Student: The target is an archaeal HIT family protein: MTSRESCLLCQIIGNKIPSYKVYEDDLTLAVLDVNGANPGHCFVMPKEHYPIIEQVPDDVLGNLFIVANKISSAIFETLKVQGTNIFVRNGVPAGQTVAHFMVNVIPRQENDGVNLQWKPKQLSEEEVSTIELKLKEEIKNTGVQKIEKTEKPESAPKEVVTQSTPAIDDEDDYFMKQLRRIP

The starting antibody Fv, numbered sequentially along its heavy (H:) and light (L:) chains, is: VH: EVQLVQSGAEVKKPGDSLKISCKGSGYTSKNNVFGWVRQKPGKGLEWMGIIFRETSYTRYSPSSLGQVSISVDKSISTAYLQWSSLKASDTAMYYCARERLSLGGFSDSSTIMYWGQGTLVTVSS VL: QSVLTQPPSVSAAPGQKVTISCSGSNSFSIGAGISWYQQLPETAPKLLIYENSKRPSGIPDRFSGSKSGTSATLGITGLQTGDEADYYCGTLDADSLHLVFGTGTKVTVL

Computed backbone of the complex, before any changes:
Amino acid sequence: MTSRESCLLCQIIGNKIPSYKVYEDDLTLAVLDVNGANPGHCFVMPKEHYPIIEQVPDDVLGNLFIVANKISSAIFETLKVQGTNIFVRNGVPAGQTVAHFMVNVIPRQENDGVNLQWKPKQLSEEEVSTIELKLKEEIKNTGVQKIEKTEKPESAPKEVVTQSTPAIDDEDDYFMKQLRRIP
Amino acid sequence: EVQLVQSGAEVKKPGDSLKISCKGSGYTSKNNVFGWVRQKPGKGLEWMGIIFRETSYTRYSPSSLGQVSISVDKSISTAYLQWSSLKASDTAMYYCARERLSLGGFSDSSTIMYWGQGTLVTVSS
Amino acid sequence: QSVLTQPPSVSAAPGQKVTISCSGSNSFSIGAGISWYQQLPETAPKLLIYENSKRPSGIPDRFSGSKSGTSATLGITGLQTGDEADYYCGTLDADSLHLVFGTGTKVTVL
Repeated sequence: MTSRESCLLCQIIGNKIPSYKVYEDDLTLAVLDVNGANPGHCFVMPKEHYPIIEQVPDDVLGNLFIVANKISSAIFETLKVQGTNIFVRNGVPAGQTVAHFMVNVIPRQENDGVNLQWKPKQLSEEEVSTIELKLKEEIKNTGVQKIEKTEKPESAPKEVVTQSTPAIDDEDDYFMKQLRRIP
Repeated sequence: EVQLVQSGAEVKKPGDSLKISCKGSGYTSKNNVFGWVRQKPGKGLEWMGIIFRETSYTRYSPSSLGQVSISVDKSISTAYLQWSSLKASDTAMYYCARERLSLGGFSDSSTIMYWGQGTLVTVSS
Repeated sequence: QSVLTQPPSVSAAPGQKVTISCSGSNSFSIGAGISWYQQLPETAPKLLIYENSKRPSGIPDRFSGSKSGTSATLGITGLQTGDEADYYCGTLDADSLHLVFGTGTKVTVL
């Protein structure tokens, strides 16, 4: 069984599982969350199966947030709410429960019972500065190499070896490890 | 208000075909899911599979795949469990279930909200 | 295939409390919601607890559920003779997206 076949959201996208669709194009589907935080809670997802944000192509990712913005605007017009939260739960410790990337759009009103607050943690200036430097270095290394397209005009063939690379990247493995953590 | 009414008990021989039914009534939604659970004599509950009423999409447990067929008639809101050739090991109580899938947000879950009364199937020579 | 392990039996006198554990291996998703089902003798099961701790209408509050890590617990306080039954936990298996039942626990009222 492939990860797509076991993914309930892929079955929703393929119309095997019914849904309350609020937006659809060739690349994107948005549906109502039937057990959502508030009336009108939606999630916006790519039709292709990407488990986490790091695996979503940049152009697809950008379009998902454009669609989330359209839905948020429609929520303001139709439900007359006072705000929306637009956010992603990326990884099990962050609340991700399905290994299919999605953007949540939650309509908000005063005293609606949704609590997205946290207690601030105090860090010393040295701790903050250390984190700043570490993040800047890692982002610089990653960003510098991201899209050096190889401009392979034709290179059709390179098909096989990528599968068993210690590429270490098994979306199923990552998600399964996250699901096993203690809440 | 949700009710699941199953067909009556069956006494069969090995090799017989059989189709048992479960008629659902009451509240329904697009995520209306019929499930089947078996319980062999003296044993625990074993999930067999589900079918989505609207699309007829099915999923089977490993032990049920290729052994039984789950189907639905949407017009009368009735799910079916069908064998082409019964075995003595198919002797069991078969429960129809209304499952609720909870997708999104904070957790995925599948819960049997309502159970049918059961259909006893006895397969003996 | 994933297995949810429960003790085979527990017992207590009327009025006492019993607890029933439900444990999964690290290879299945305990992070999904846990449900509990009661099966009285010769009857169909019924839903007792869903989404770890929620009670459907009509279930008395002496039935409670909780979940911690890869383990879940059903508690029954004020044990009554009518509580003598088999109890099953259930959860969604993340690998297969199938519903998996626990092995079952017989509660005996002494």

Tutor: All structures and binding effects here are model predictions, with nothing measured.

Student: What happens with H:T55E and H:L103R?

Tutor: H:Thr55 hydrogen-bonds to the target's Lys16 backbone and rests against Pro18, while H:Leu103 touches its Leu8 and Ile12. The candidate comes out behind in the prediction, with no reliable pose. Charges may suit these largely nonpolar contacts poorly.

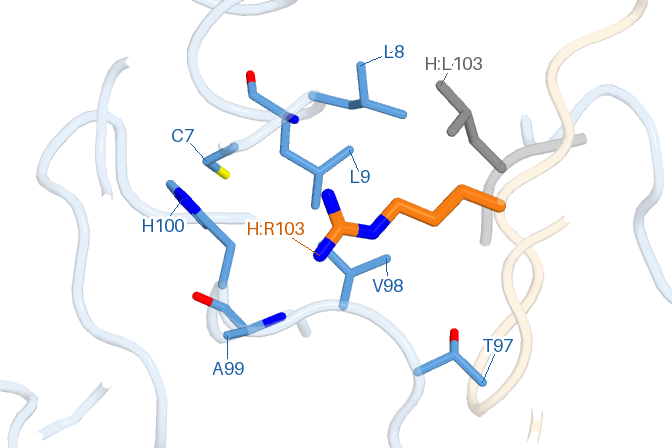
H:L103R overlaid on the earlier pose near Leu8 and Leu9, with the old side chain gray, the new orange and target residues blue. Dashes in these pictures mark polar contacts in a single prediction; a bond that most other predictions lack is treated as absent in the text.

Student: What about H:L103Y with H:G104V, in CDR-H3?

Tutor: Next to that leucine, H:Gly104 grazes the target's Asp33 and Phe43. Predicted binding is about unchanged, so the starting design stays. The tyrosine adds Ile17, but the valine only brushes its neighbors, the pose shifts and H:Tyr57 loses Gln11. Gains and losses may cancel.

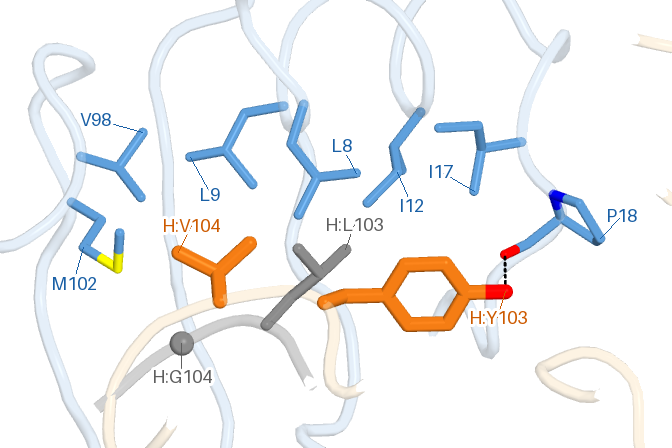
H:L103Y and H:G104V near the target's Leu8, Ile12 and Ile17.

Student: And H:T55G with L:S27T?

Tutor: H:Thr55 holds the target's Lys16 and Pro18; L:Ser27 has no steady contact. This pair is expected to reduce affinity, and its placement is uncertain. Losing the threonine side chain is the likelier cause.

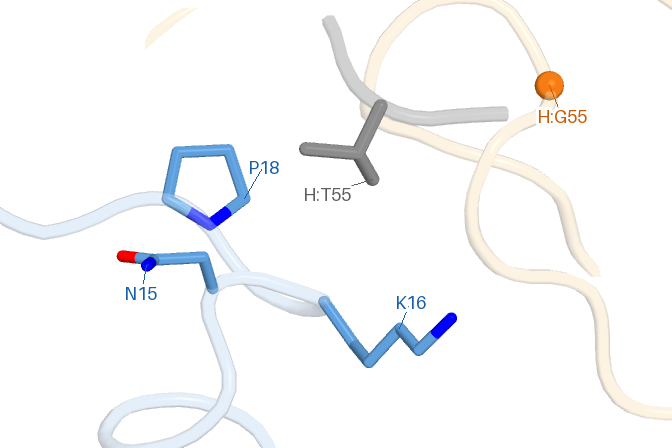
H:T55G overlaid on the earlier pose beside the target's Lys16 and Pro18.

Student: How do H:F106L and L:G31L fare?

Tutor: H:Phe106 only skims the target's Arg89, and L:Gly31 has no lasting contact. The candidate is predicted to bind more tightly and becomes the best design so far. H:Leu106 nestles against Ala37, Phe87, Ile106 and Leu116, and its backbone hydrogen-bonds to Arg89. L:Leu31 reaches Val92 and Thr97, while H:Asp108 gains a salt bridge to Arg89. Both leucines plausibly help by covering nonpolar surface.

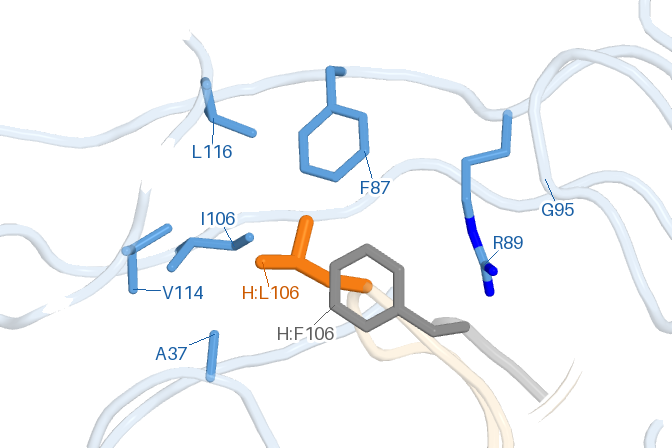
H:F106L among the target's Ala37, Phe87, Arg89 and Ile106.

Student: From there, what do H:T55N and H:R100G do?

Tutor: H:Thr55 still hydrogen-bonds to the target's Lys16, and H:Arg100 to its Asn35. The mutations are computed to be unfavorable, and no dependable pose emerges. Disturbing two polar anchors at once may be too costly.

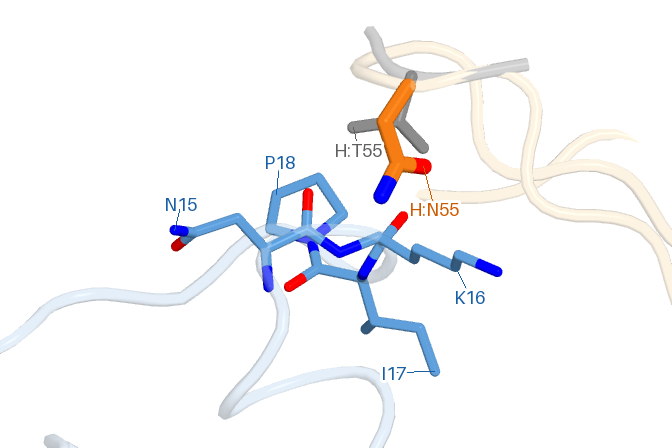
H:T55N overlaid on the earlier pose near the target's Lys16 and Pro18.

Student: What about H:F52W with L:L97I?

Tutor: H:Phe52 lies against the target's Ile17 and Pro18, and L:Leu97 against Leu8. This candidate comes out ahead in the prediction, so both mutations carry forward. The new residues keep the same partners, and H:Leu101 now touches Leu8. The larger ring may fit more snugly, but the contacts explain little.

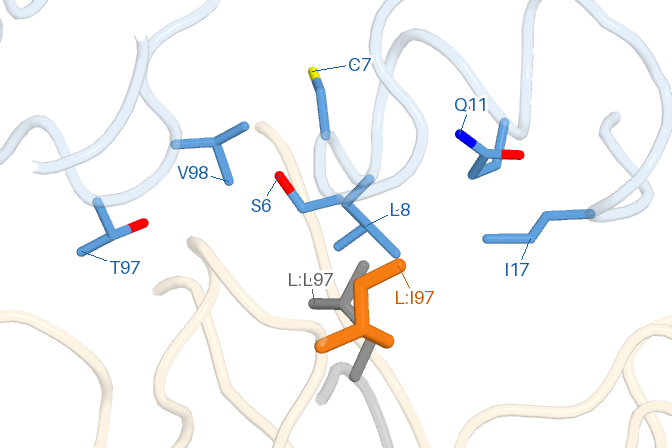
L:L97I beside the target's Cys7 and Leu8.

Student: Suppose we add H:N31L and L:I97F.

Tutor: H:Asn31 brushes the target's Pro18, Ser19 and Tyr20; L:Ile97 touches only Leu8. The pair is expected to enhance affinity and joins the best design so far. H:Leu31 settles on Pro18, Tyr20 and Val34, and L:Phe97 spans Ser6, Cys7, Leu8 and Val98. H:Arg59 also gains a hydrogen bond to the Ser6 backbone. Broader hydrophobic packing at both sites is a likely reason.

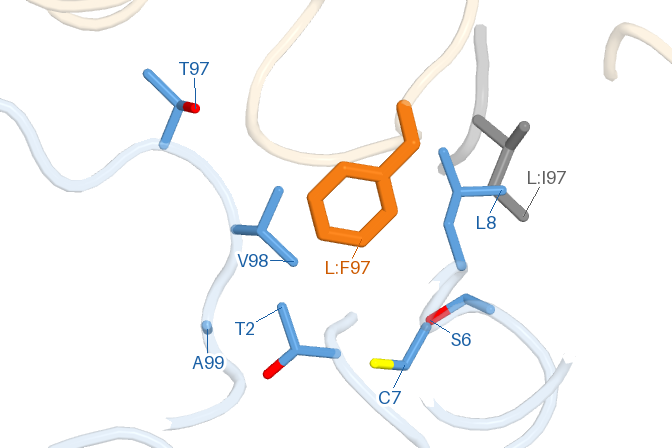
L:I97F near the target's Ser6, Cys7, Leu8 and Val98.

Student: And L:L31F with L:F97L?

Tutor: L:Leu31 contacts the target's Val92 and Thr97, while L:Phe97 covers the patch around Leu8. The swap is predicted to be harmless but brings no gain, so it is not kept. L:Phe31 meets Arg89 and Gly95 instead, L:Leu97 retains only Leu8 and Val98, and H:Arg59 lets go of Ser6. A new contact from H:Leu106 to Val114 may partly compensate.

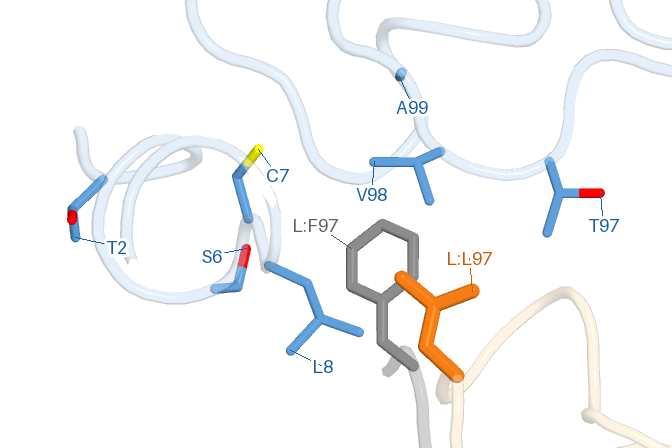
L:F97L near the target's Leu8 and Val98.

Student: What comes of H:K30W and H:R100F?

Tutor: H:Lys30 hydrogen-bonds to the target's Ser19 backbone and leans on Tyr20; H:Arg100 bonds to Asn35. Weaker binding is predicted. In a shifted pose, the tryptophan finds no steady partner, and the phenylalanine touches Asn35 without bonding. The lost hydrogen bonds probably outweigh a new one from the H:Gly104 backbone to Asp33.

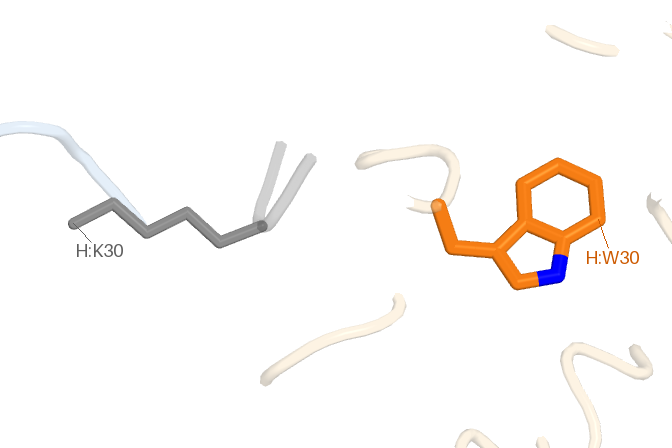
H:K30W with the old binder overlaid on the new pose, and no target residue near enough to draw.

Student: How about H:L31Y and H:Y57I?

Tutor: H:Leu31 sits on the target's Pro18, Tyr20 and Val34, and H:Tyr57 on Gln11, Lys16 and Ile17. The candidate falls far behind in the prediction and cannot be placed with confidence. Isoleucine may lack the tyrosine's reach, or the new ring may fit poorly.

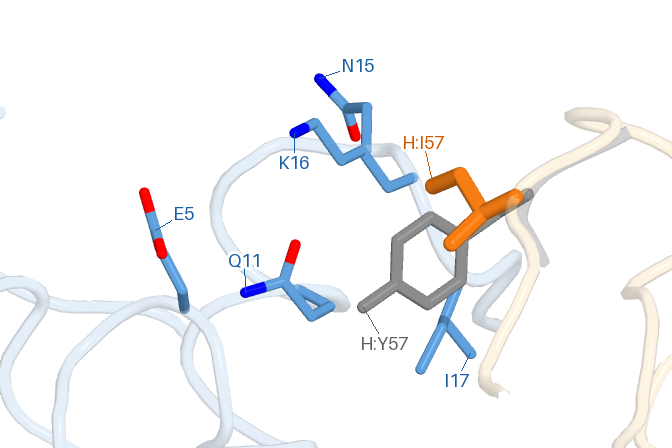
H:Y57I overlaid on the earlier pose near the target's Gln11, Lys16 and Ile17.

Student: What about H:L31W with H:S102K?

Tutor: H:Leu31 has those same partners, and H:Ser102 hardly reaches the target's Asn35. Together the mutations are predicted to be harmful. The tryptophan adds Ile12 and Ile17 but gives up Tyr20, and the lysine rests on Asn35. These contacts don't explain the setback, and touching more residues need not mean a better fit.

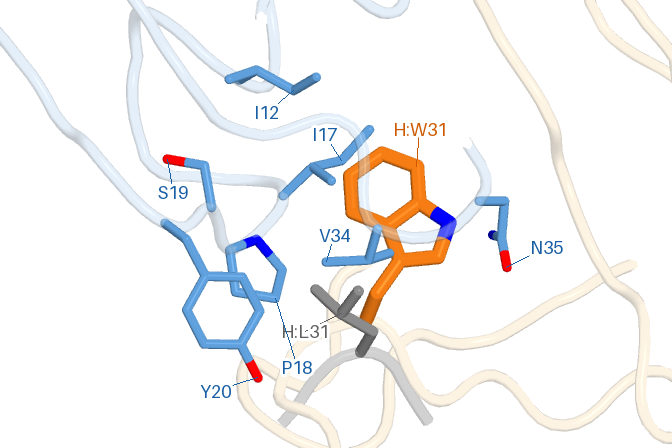
H:L31W near the target's Ile12, Ile17, Pro18 and Val34.

Student: And H:S102R with H:G105I?

Tutor: H:Ser102 grazes the target's Asn35, while the H:Gly105 backbone hydrogen-bonds to Arg89 and Asn104. The computed effect is unfavorable. The arginine bonds to the Asn35 backbone and the isoleucine meets Phe43 and Met102, but the pose shifts, losing the glycine's bonds and the H:Asp108 salt bridge. The loop may need glycine's small size here.

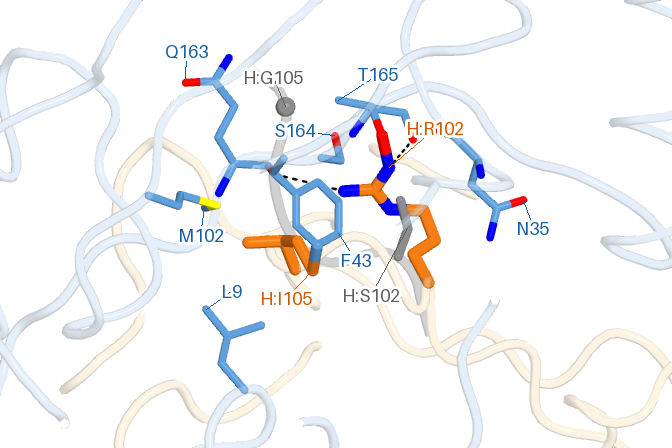
H:G105I and H:S102R near the target's Asn35, Phe43 and Met102, with the old binder overlaid on the new pose.

Student: What do H:Y57W and H:S102Y give?

Tutor: H:Tyr57 lies along the target's Gln11, Lys16 and Ile17, and H:Ser102 is at the edge of Asn35. The candidate is predicted to bind much more weakly, with no trustworthy pose. Either larger ring could crowd the interface.

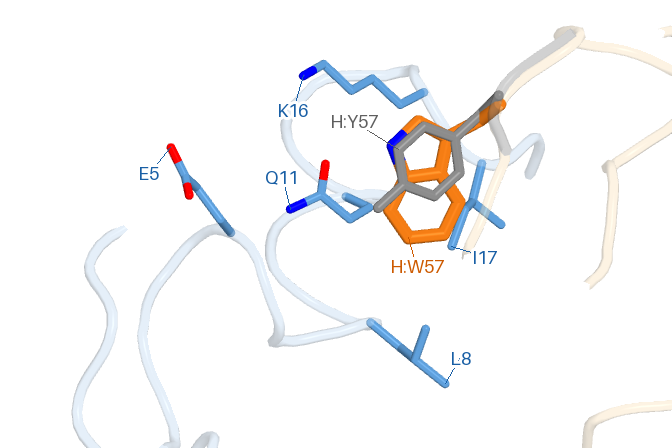
H:Y57W overlaid on the earlier pose near the target's Gln11, Lys16 and Ile17.

Student: How about H:D108V and L:A94V?

Tutor: H:Asp108 forms the salt bridge with the target's Arg89 and hydrogen-bonds to Thr97, which L:Ala94 just brushes. The pair is predicted to be helpful, giving a new best design so far. The pose shifts: both valines press on Thr97, H:Val108 also reaches Val98, and H:Leu106 packs against Arg89, though H:Gly105 loses its bond to Asn104. Nonpolar packing may repay the lost polar bonds, since burying an aspartate costs it its surrounding water.

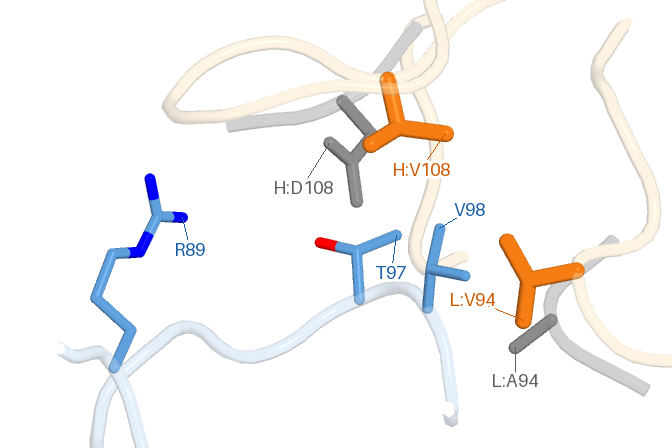
H:D108V and L:A94V near the target's Arg89, Thr97 and Val98.

Student: And H:L31F with L:F97L?

Tutor: H:Leu31 now touches the target's Pro18 and Tyr20; L:Phe97 still covers Ser6, Cys7, Leu8 and Val98. This is expected to reduce affinity. H:Phe31 adds Ser19 and H:Tyr57 bonds to Gln11, but in the shifted pose L:Leu97 loses Cys7 and Val98, and H:Arg59 leaves Ser6 and Leu8. Both candidates with L:F97L lose the arginine's bond to Ser6, suggesting that the ring supports it.

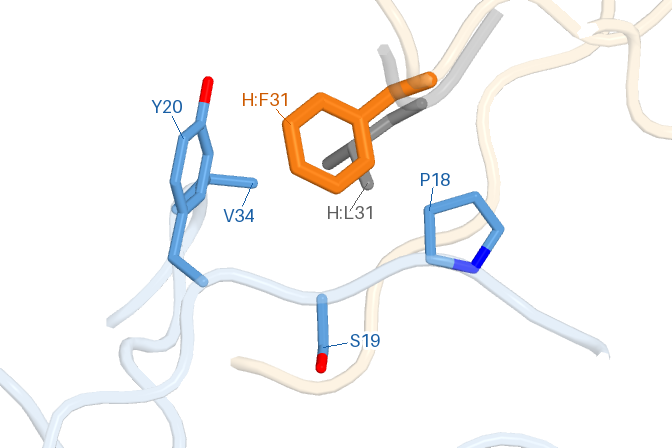
H:L31F beside the target's Pro18, Ser19 and Tyr20.

Student: Which design is best overall?

Tutor: The candidate that added the two valines. It carries H:N31L, H:F52W, H:F106L, H:D108V, L:G31L, L:A94V and L:L97F, and comes out far ahead of the start in the prediction, with a moderately confident interface.

Its sequence is: VH: EVQLVQSGAEVKKPGDSLKISCKGSGYTSKLNVFGWVRQKPGKGLEWMGIIWRETSYTRYSPSSLGQVSISVDKSISTAYLQWSSLKASDTAMYYCARERLSLGGLSVSSTIMYWGQGTLVTVSS VL: QSVLTQPPSVSAAPGQKVTISCSGSNSFSILAGISWYQQLPETAPKLLIYENSKRPSGIPDRFSGSKSGTSATLGITGLQTGDEADYYCGTLDVDSFHLVFGTGTKVTVL

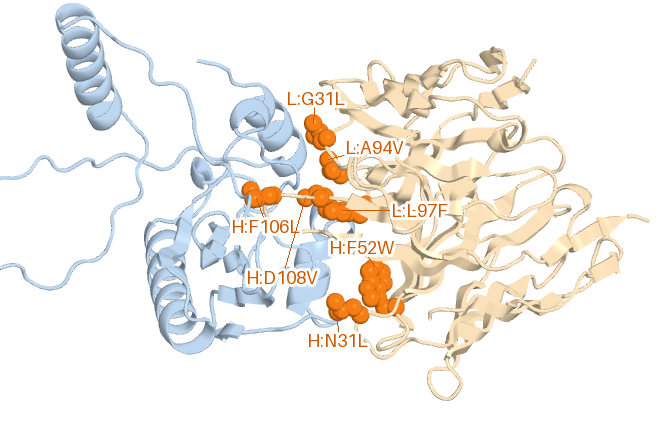
The final complex, with the target pale blue, the binder pale orange and side chains that differ from the start as orange spheres.

Student: So what does this target want from a binder?

Tutor: The predictions favor well-fitted hydrophobic side chains, though paired mutations leave individual credit uncertain. H:Leu31, H:Trp52 and H:Tyr57 cover the target's stretch from Lys16 to Tyr20, while L:Phe97 and H:Leu103 meet its Leu8. H:Leu106 fits against Phe87 and Ile106, and H:Val108 and L:Val94 against Thr97.

They also favor keeping the hydrogen bonds from H:Lys30, H:Thr55 and H:Arg59 to the target's backbone, and from H:Gly105 to Arg89. Avoid aromatic rings at H:31, bulk at H:102 or H:105, and replacing H:Thr55, H:Tyr57 or H:Arg100, since every candidate with such a mutation comes out behind in the prediction.